# Mutations in a minibinder modelled against a *Mesorhizobium* RpiR-type protein

Target, an HTH RpiR-type domain-containing protein from *Mesorhizobium* (possibly a single domain of it): MKDAISATRPAIASSSGTASAACVPPSDLTALKQRLIGNSRALSKVVTRIARFALENPAEIAMSNGRKIANLLAVSPSSVTRFATALGFQNYAELRRFFQREVIKARQARN

Starting design, a 76-residue minibinder: NEEEEEEEEEEEEFFIMLISDLIPDLQESGNLSAKILEFLIKVAEETIKSSSNKKFVKMLKKLIKILKKMLKAAAN

This is the structural model for those sequences.
Amino acid sequence: MKDAISATRPAIASSSGTASAACVPPSDLTALKQRLIGNSRALSKVVTRIARFALENPAEIAMSNGRKIANLLAVSPSSVTRFATALGFQNYAELRRFFQREVIKARQARN
Amino acid sequence: NEEEEEEEEEEEEFFIMLISDLIPDLQESGNLSAKILEFLIKVAEETIKSSSNKKFVKMLKKLIKILKKMLKAAAN
């Protein structure tokens, strides 16, 4: 029997960072919605308002920094950050990049 | 008061909207499964247990009924 194994299998299958749900951002809008549904009891009312706005206005999130979103929704900048971290992003900027990618994907899929 | 009632109605609408939007997304990606439907039912049932808003609870029960019908259809 030949036991020649190609070197395509990585030696470390698990990382030392077994992440909680809060440390792993969703991969797409479908996963983001699942995350919000699963976390709904833990979200503050303010964070929930931001989440609703983001899903109803994804292009606005994609175009706007956190301070602009905070002013637009009349919430604190810390609430915008908390929205991002509650979804597993490190900060709002990472969440914004996620929405930029999702908006581009949505436009391409329509074509 | 009226502000609290409006916030509760917005949260109620948002939670229902999330589930209602998720179903077509999963269907389009081919990922709508019995496991996902069971997850949605479980979260809705847990939400009922923690909610004091009776209107919201009624809407969640209607949603759970729909999800259970979809689960039956998925299982054949």

The site was a largely helical surface running from target Thr30 to Leu55. Its nonpolar residues, including Leu36, Ile37, Ala51 and Leu55, lay among the basic side chains of Lys33, Arg41, Lys45 and Arg52. The binder faced it with helices 1 and 2.

All structures and binding outcomes were computed, and none was measured. Each mutant was compared with the parent sequence, meaning the best design up to that point. Mutations were always in the binder.

## The contact face of helix 1

With tryptophan in place of Asp25, the binder likely ranked far below the parent sequence. The aspartate had formed a salt bridge with target Lys33, and the mutant could not be placed reliably on the target. A bulky, neutral indole cannot supply that charge pairing, which may explain the loss.

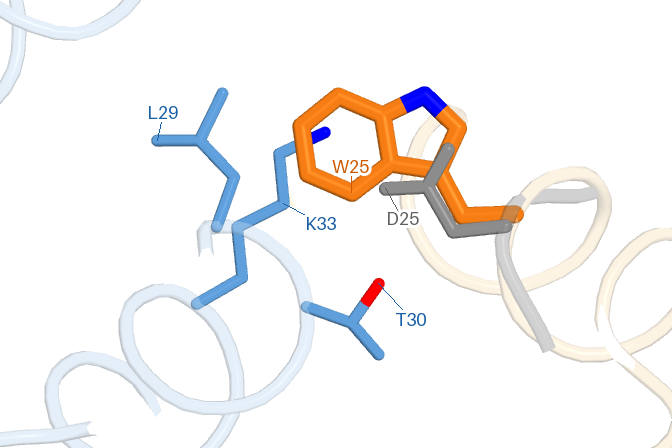
Tryptophan in place of Asp25, laid onto the parent's pose near target Thr30 and Lys33, with the old side chain gray, the new one orange and target residues blue. In every panel, a dashed line is a polar contact in that particular model; a bond that most other predictions lack is treated as absent in the text.

With valine in place of Met17, phenylalanine in place of Leu18 and tyrosine in place of Leu22, binding was presumably much reduced. Met17 had only grazed target Glu56, but Leu18 had rested on target Lys33, Leu36 and Ile37, and Leu22 on target Thr30 and Gln34. No dependable complex emerged. The rings may have crowded the interface, although no mutation could be blamed individually.

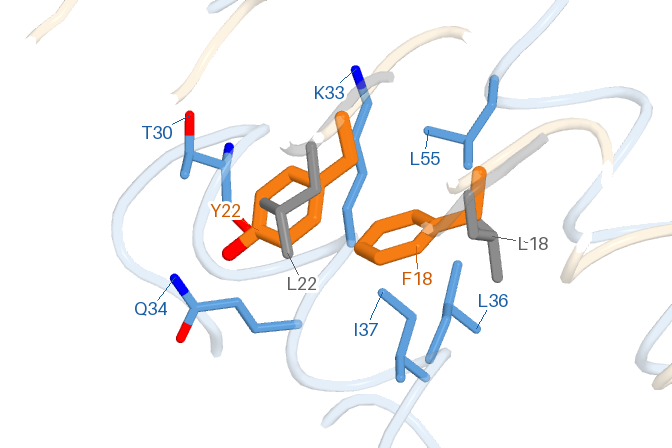
Phenylalanine in place of Leu18 and tyrosine in place of Leu22, laid onto the parent's pose near target Thr30, Lys33, Gln34, Leu36 and Ile37.

A mutant with isoleucine in place of Phe14 was built from the parent sequence and was predicted to be a far weaker binder. The phenyl ring had lain against target Thr48, Ala51, Arg52 and Leu55, whereas the mutant's position was uncertain. A shorter, branched side chain probably could not cover the same surface.

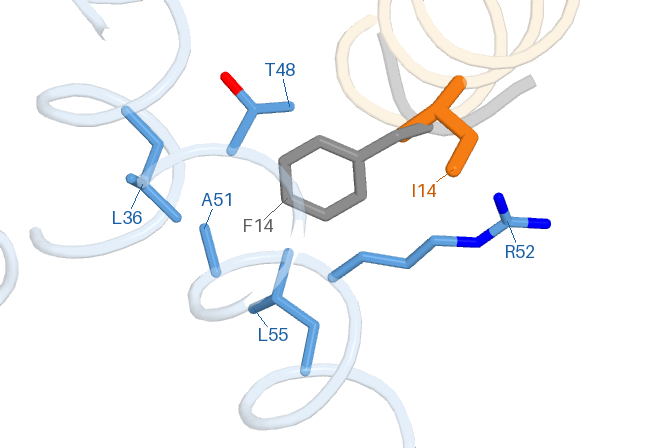
Isoleucine in place of Phe14, with target Thr48, Ala51, Arg52 and Leu55.

On the prediction, glutamate in place of Leu18 would have made binding much weaker. No credible pose remained. Although target Lys33 offered a possible partner, a carboxylate was presumably a poor substitute for leucine against nonpolar target Leu36 and Ile37.

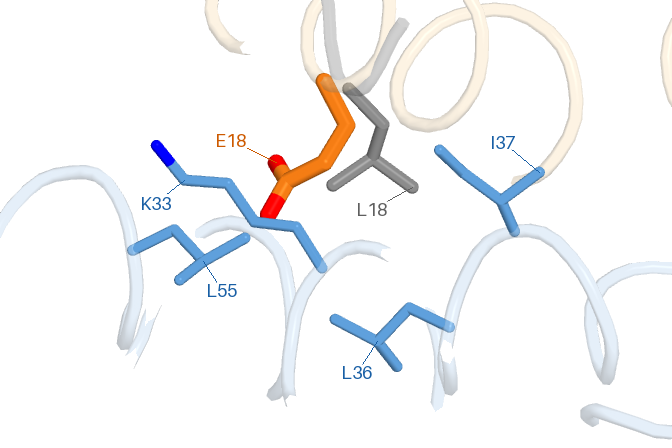
Glutamate in place of Leu18, laid onto the parent's pose near target Lys33, Leu36 and Ile37.

Methionine in place of Leu18 was examined, and the predicted effect was a large reduction in binding. This mutant also lacked a reliable pose, despite keeping a hydrophobic residue. The patch around target Leu36 and Ile37 therefore seemed to require leucine's branched shape as well as its nonpolar character.

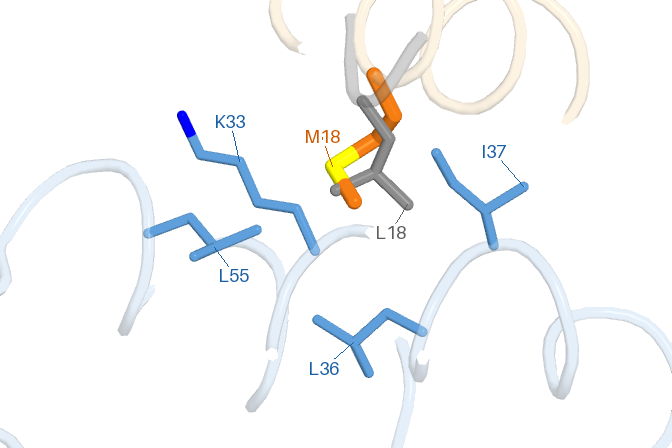
Methionine in place of Leu18, with target Lys33, Leu36 and Ile37.

With lysine in place of Phe14, phenylalanine in place of Glu46 and valine in place of Ser50, the binder likely fell far below the parent sequence. Its placement was unresolved. Glu46 and Ser50, on helix 2, had only brushed target Arg41. Exchanging the well-seated ring for a positive charge near target Arg52 was thus the likeliest cause, though it was not tested alone.

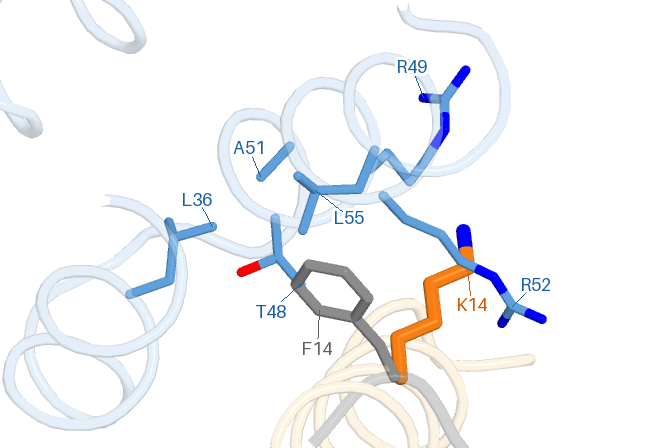
Lysine in place of Phe14, laid onto the parent's pose near target Thr48, Ala51, Arg52 and Leu55.

With alanine in place of Glu10, binding was presumably reduced. Glu10 had shared a backbone hydrogen bond with target Arg52, and the mutant gave no trustworthy pose. A long polar side chain may have suited this position better, but the contacts did not establish why.

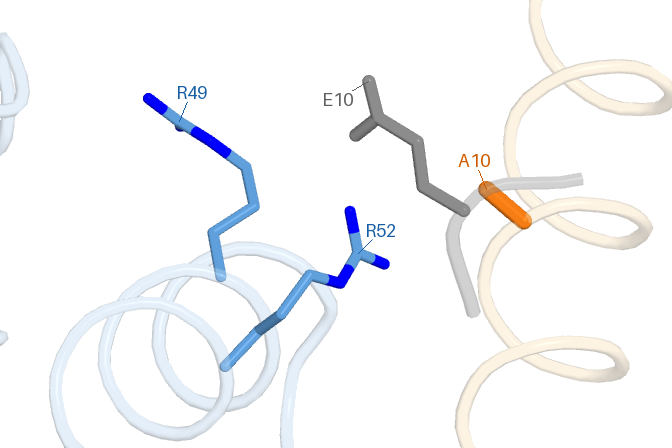
Alanine in place of Glu10, with target Arg49 and Arg52.

## Helix 2 and the adjoining positions of helix 1

The mutant with histidine in place of Val43 was predicted to be a stronger binder than the parent sequence. Valine had reached target Ile37, and histidine kept that contact while extending to target Gly38. Glycine leaves a helix surface open, which plausibly made room for the flat ring. This mutant became the parent sequence.

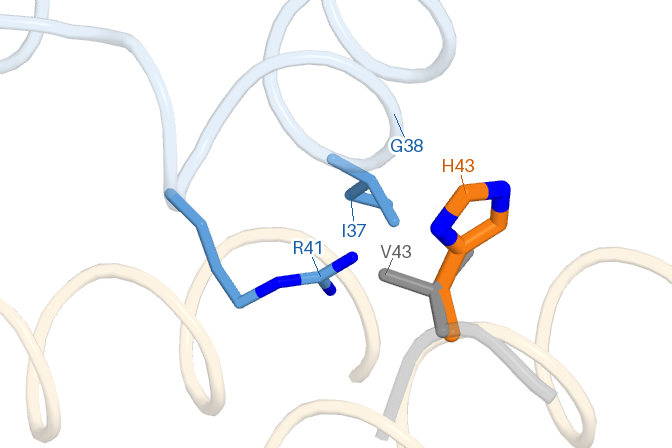
Histidine in place of Val43, with target Ile37, Gly38 and Arg41.

By the prediction, arginine in place of Glu11 made binding stronger. Glutamate had lain against target Lys45 and Thr48, while arginine retained only the Lys45 contact. These contacts did not explain the gain, particularly as the new charge matched that of the lysine. The mutation was carried forward.

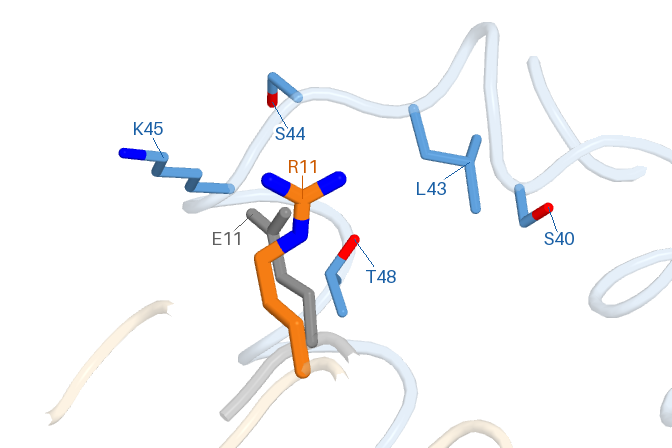
Arginine in place of Glu11, with target Leu43, Lys45 and Thr48.

Alanine in place of Arg11, leucine in place of Phe14 and arginine in place of Glu28 were examined together, and were predicted to reduce binding greatly. Ala11 gave up target Lys45 and scarcely reached target Thr48, while position 28 made no lasting contact in either form. Leu14 kept target Thr48 and Arg52 but lost Ala51 and Leu55.

Binder Met17 and Leu18 now met target Leu55, and binder Glu13 paired with target Arg52, but the salt bridge from binder Glu7 to target Lys45 disappeared. Poorer filling at position 14 was a plausible contributor.

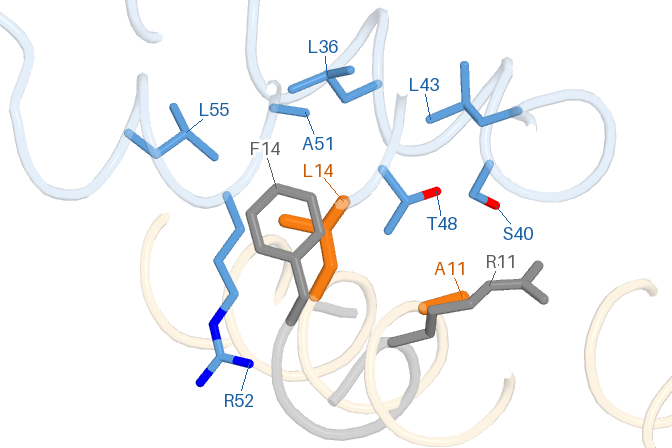
Leucine in place of Phe14 and alanine in place of Arg11, with target Thr48, Ala51, Arg52 and Leu55.

With asparagine in place of Leu22, the binder likely ranked well beneath the parent sequence, a large drop. Leucine had covered target Thr30, Lys33 and Gln34, and the mutant had no convincing pose. Those residues are polar, but their carbon atoms apparently favored a nonpolar partner over an amide.

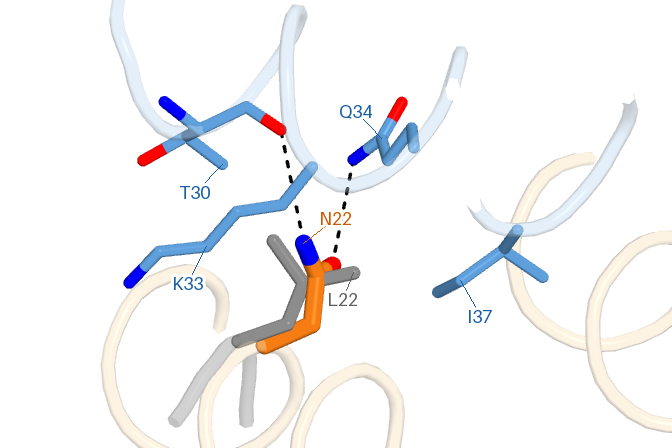
Asparagine in place of Leu22, with target Thr30, Lys33, Gln34 and Ile37.

With histidine in place of Thr47, binding was presumably enhanced. Threonine had made no persistent contact, whereas histidine lay against target Ser40 and Arg41 and hydrogen-bonded to the serine. Its longer reach and polar ring probably let helix 2 use more of the site.

Elsewhere, binder Phe14 gained target Leu36, and binder Arg11 shifted from target Lys45 to Arg41. Binder Glu7 traded its salt bridge with target Lys45 for a hydrogen bond to that residue's backbone. His47 joined the parent sequence.

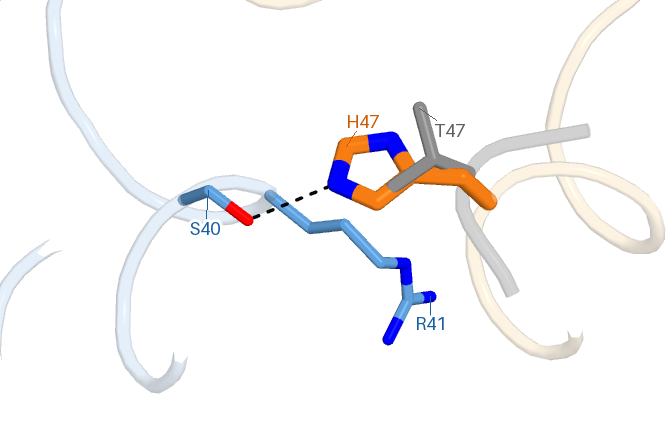
Histidine in place of Thr47, with target Ser40 and Arg41.

## Around target Lys33, Arg41 and Arg52

The mutant carrying glutamate in place of Asp21 was predicted to be neither appreciably stronger nor weaker than the parent sequence. The longer acid turned a simple contact with target Lys33 into a salt bridge. Binder Asp25 already paired with that lysine, so another partner may have added little. Asp21 was retained.

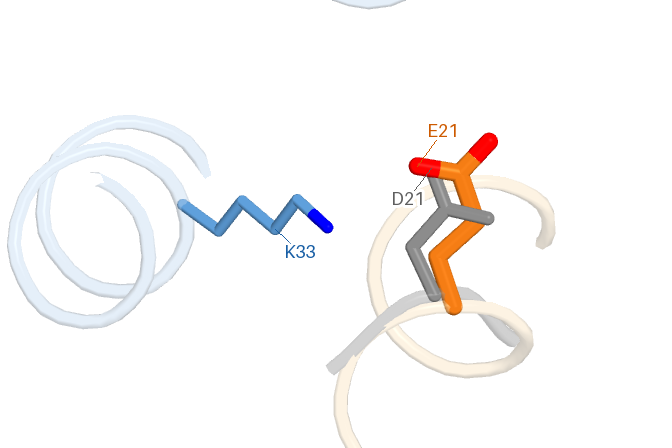
Glutamate in place of Asp21, with target Lys33.

On the prediction, glutamine in place of Glu7, with phenylalanine in place of both Asp25 and Glu46, would have made binding far weaker. Gln7 stayed against target Lys45 but lost the backbone hydrogen bond. Phe25 lost the salt bridge to target Lys33 and made no stable contact, while Phe46 touched target Arg41 without the former salt bridge.

Binder Asp21 took over the pairing with target Lys33, and binder Ile36 reached target Gln34, but binder Arg11, Leu22 and Leu26 each lost contact area. Removing several acids from a basic site may have been costly, though their individual effects were not separated.

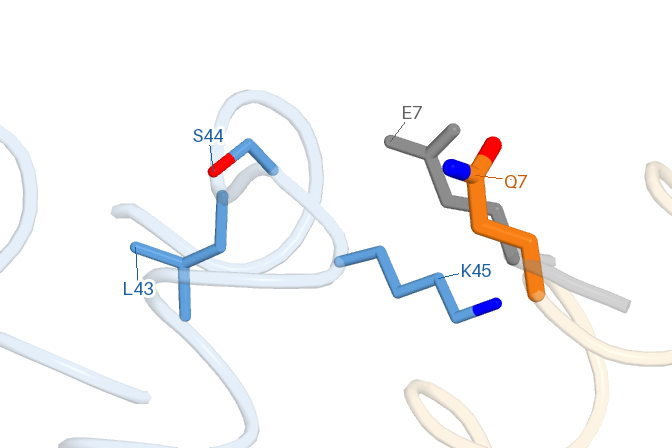
Glutamine in place of Glu7, with target Leu43, Ser44 and Lys45.

Valine in place of Leu22, glutamate in place of Asp25 and alanine in place of Ser50 were examined together, and were predicted to enhance binding. Val22 left target Thr30, kept Gln34 and added Lys33 and Ile37. Glu25 preserved the salt bridge to target Lys33 and hydrogen-bonded to target Thr30, while binder Asp21 also paired with the lysine.

Ala50 gave up a hydrogen bond to target Arg41, and binder Glu46 lost its salt bridge there. A better fit around target Lys33 may have outweighed these losses, but no single mutation could be credited. All three were carried forward.

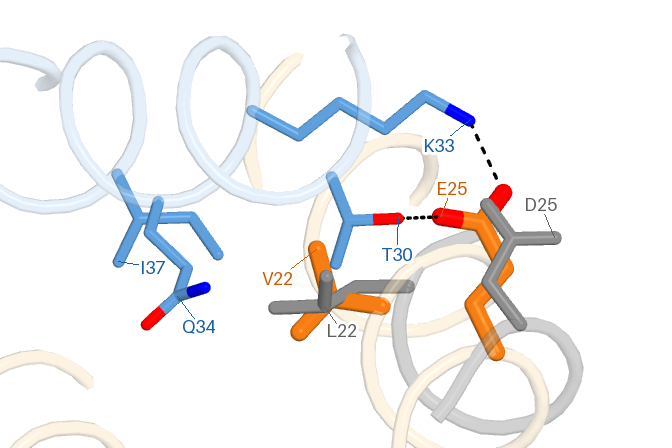
Valine in place of Leu22 and glutamate in place of Asp25, with target Thr30, Lys33, Gln34 and Ile37.

With tyrosine in place of Phe14, the binder likely ranked far below the parent sequence. Phenylalanine had by then contacted target Leu36, Leu43, Thr48, Ala51, Arg52 and Leu55, of which tyrosine kept only Thr48 and Arg52. Binder Phe15 and Ile19 gained target Ile37, but binder Glu7 lost its hydrogen bond and Met17 left target Leu55. The added hydroxyl was probably too large or too polar for this nonpolar pocket.

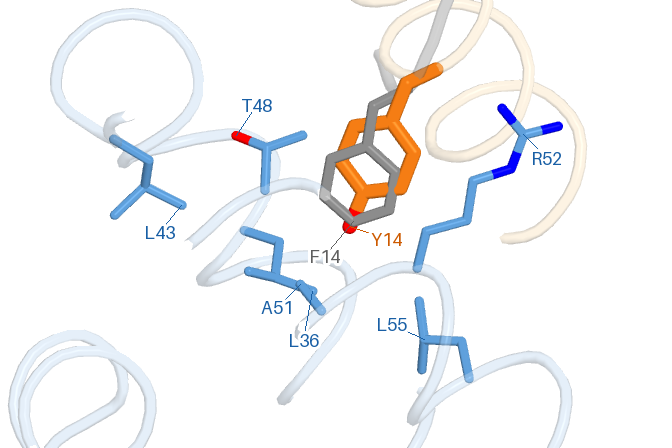
Tyrosine in place of Phe14, with target Leu36, Leu43, Thr48, Ala51, Arg52 and Leu55.

## The rim of the interface

With aspartate in place of Glu4, isoleucine in place of Glu9 and alanine in place of Glu46, binding was presumably maintained. Positions 4 and 9 stayed clear of the target. Ala46 settled against target Arg41, which the glutamate had only skimmed, and binder Ile19 reached target Ile37. These small additions brought no evident benefit, and the parent sequence was unchanged.

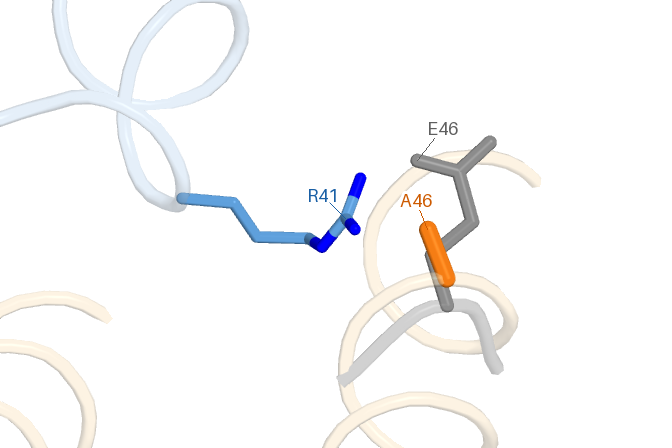
Alanine in place of Glu46, with target Arg41.

A mutant with lysine in place of both Glu10 and Met17, and alanine in place of Glu46, was predicted to be a stronger binder than the parent sequence. Glu10 had only grazed the target, whereas Lys10 lay along target Arg52 despite their like charges. Lys17 gave up methionine's contacts with target Arg52 and Leu55, and Ala46 again met target Arg41.

Binder Phe15 gained target Ile37 and Ser40, binder Arg11 returned from target Arg41 to Lys45, and binder Glu7 lost its hold on that lysine. The contacts offered no clear explanation. Ala46 had appeared in the preceding neutral mutant, which hinted at a role for the lysines without isolating either. All three mutations were kept.

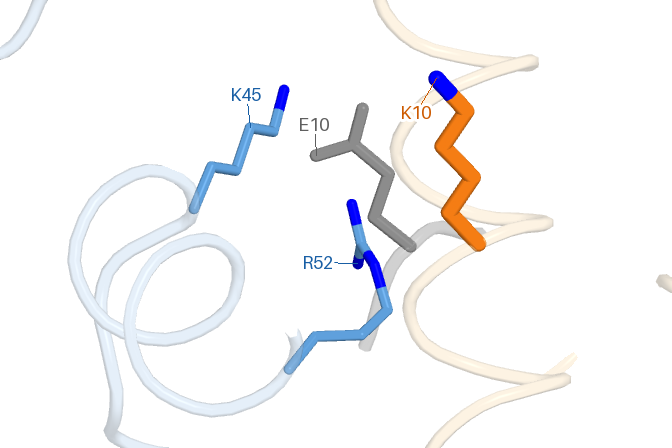
Lysine in place of Glu10, with target Lys45 and Arg52.

By the prediction, threonine in place of Ser20, leucine in place of Ile36 and valine in place of Ala74 left binding about the same. Position 20, and position 74 on helix 3, remained out of contact, and binder residue 36 only brushed target Gln34 in either form. Such conservative changes probably lay too far out to matter, and they were not adopted.

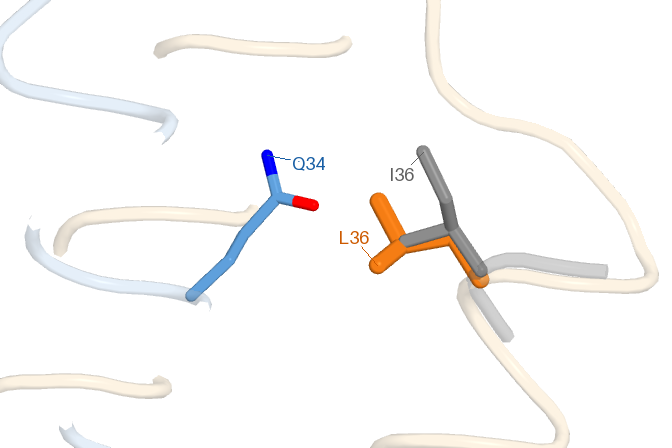
Leucine in place of binder Ile36, with target Gln34.

## The resulting design

The best design overall was: NEEEEEEEEKREEFFIKLISDVIPELQESGNLSAKILEFLIKHAEAHIKASSNKKFVKMLKKLIKILKKMLKAAAN

It carried Lys10, Arg11, Lys17, Val22, Glu25, His43, Ala46, His47 and Ala50. It was predicted to bind far better than the starting design, and its interface was modelled with confidence. In this complex, binder Arg11 also hydrogen-bonded to the backbone of target Leu43.

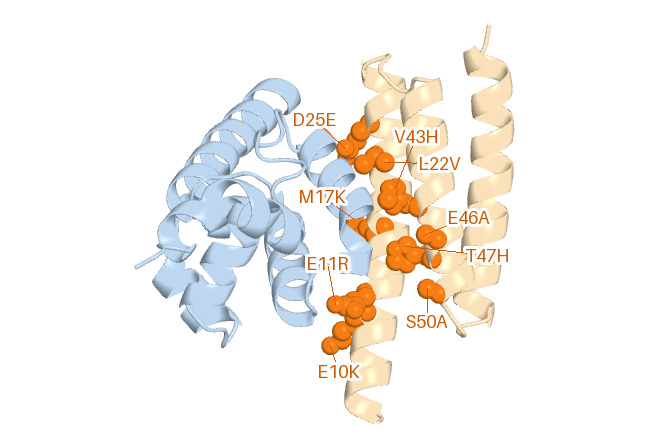
The whole final complex, with the target pale blue, the binder pale orange and side chains that differ from the start as orange spheres.

## What the target favored

The predictions favored a closely fitted nonpolar core on binder helix 1: phenylalanine at position 14, against target Thr48, Ala51, Arg52 and Leu55, and leucine at position 18, against target Lys33, Leu36 and Ile37. Position 22 suited an aliphatic residue, leucine or valine. Binder Phe15, Ile19, Phe39 and Leu40 also covered target Ile37, but were never varied.

Around this core, the predictions favored an acid at binder position 25 for target Lys33 and arginine at position 11 near target Lys45. Long polar residues appeared to suit position 10. On helix 2, histidine was favored at position 43, over target Ile37 and Gly38, and at position 47, beside target Ser40 and Arg41.

The changes to avoid were replacements of Phe14 or Leu18, even conservative ones, along with aromatic residues at position 25, asparagine at 22 and alanine at 10. Charge alone was a poor guide on this basic surface: an added salt bridge brought no predicted gain, while some mutants that exchanged acids for bases were predicted to bind better.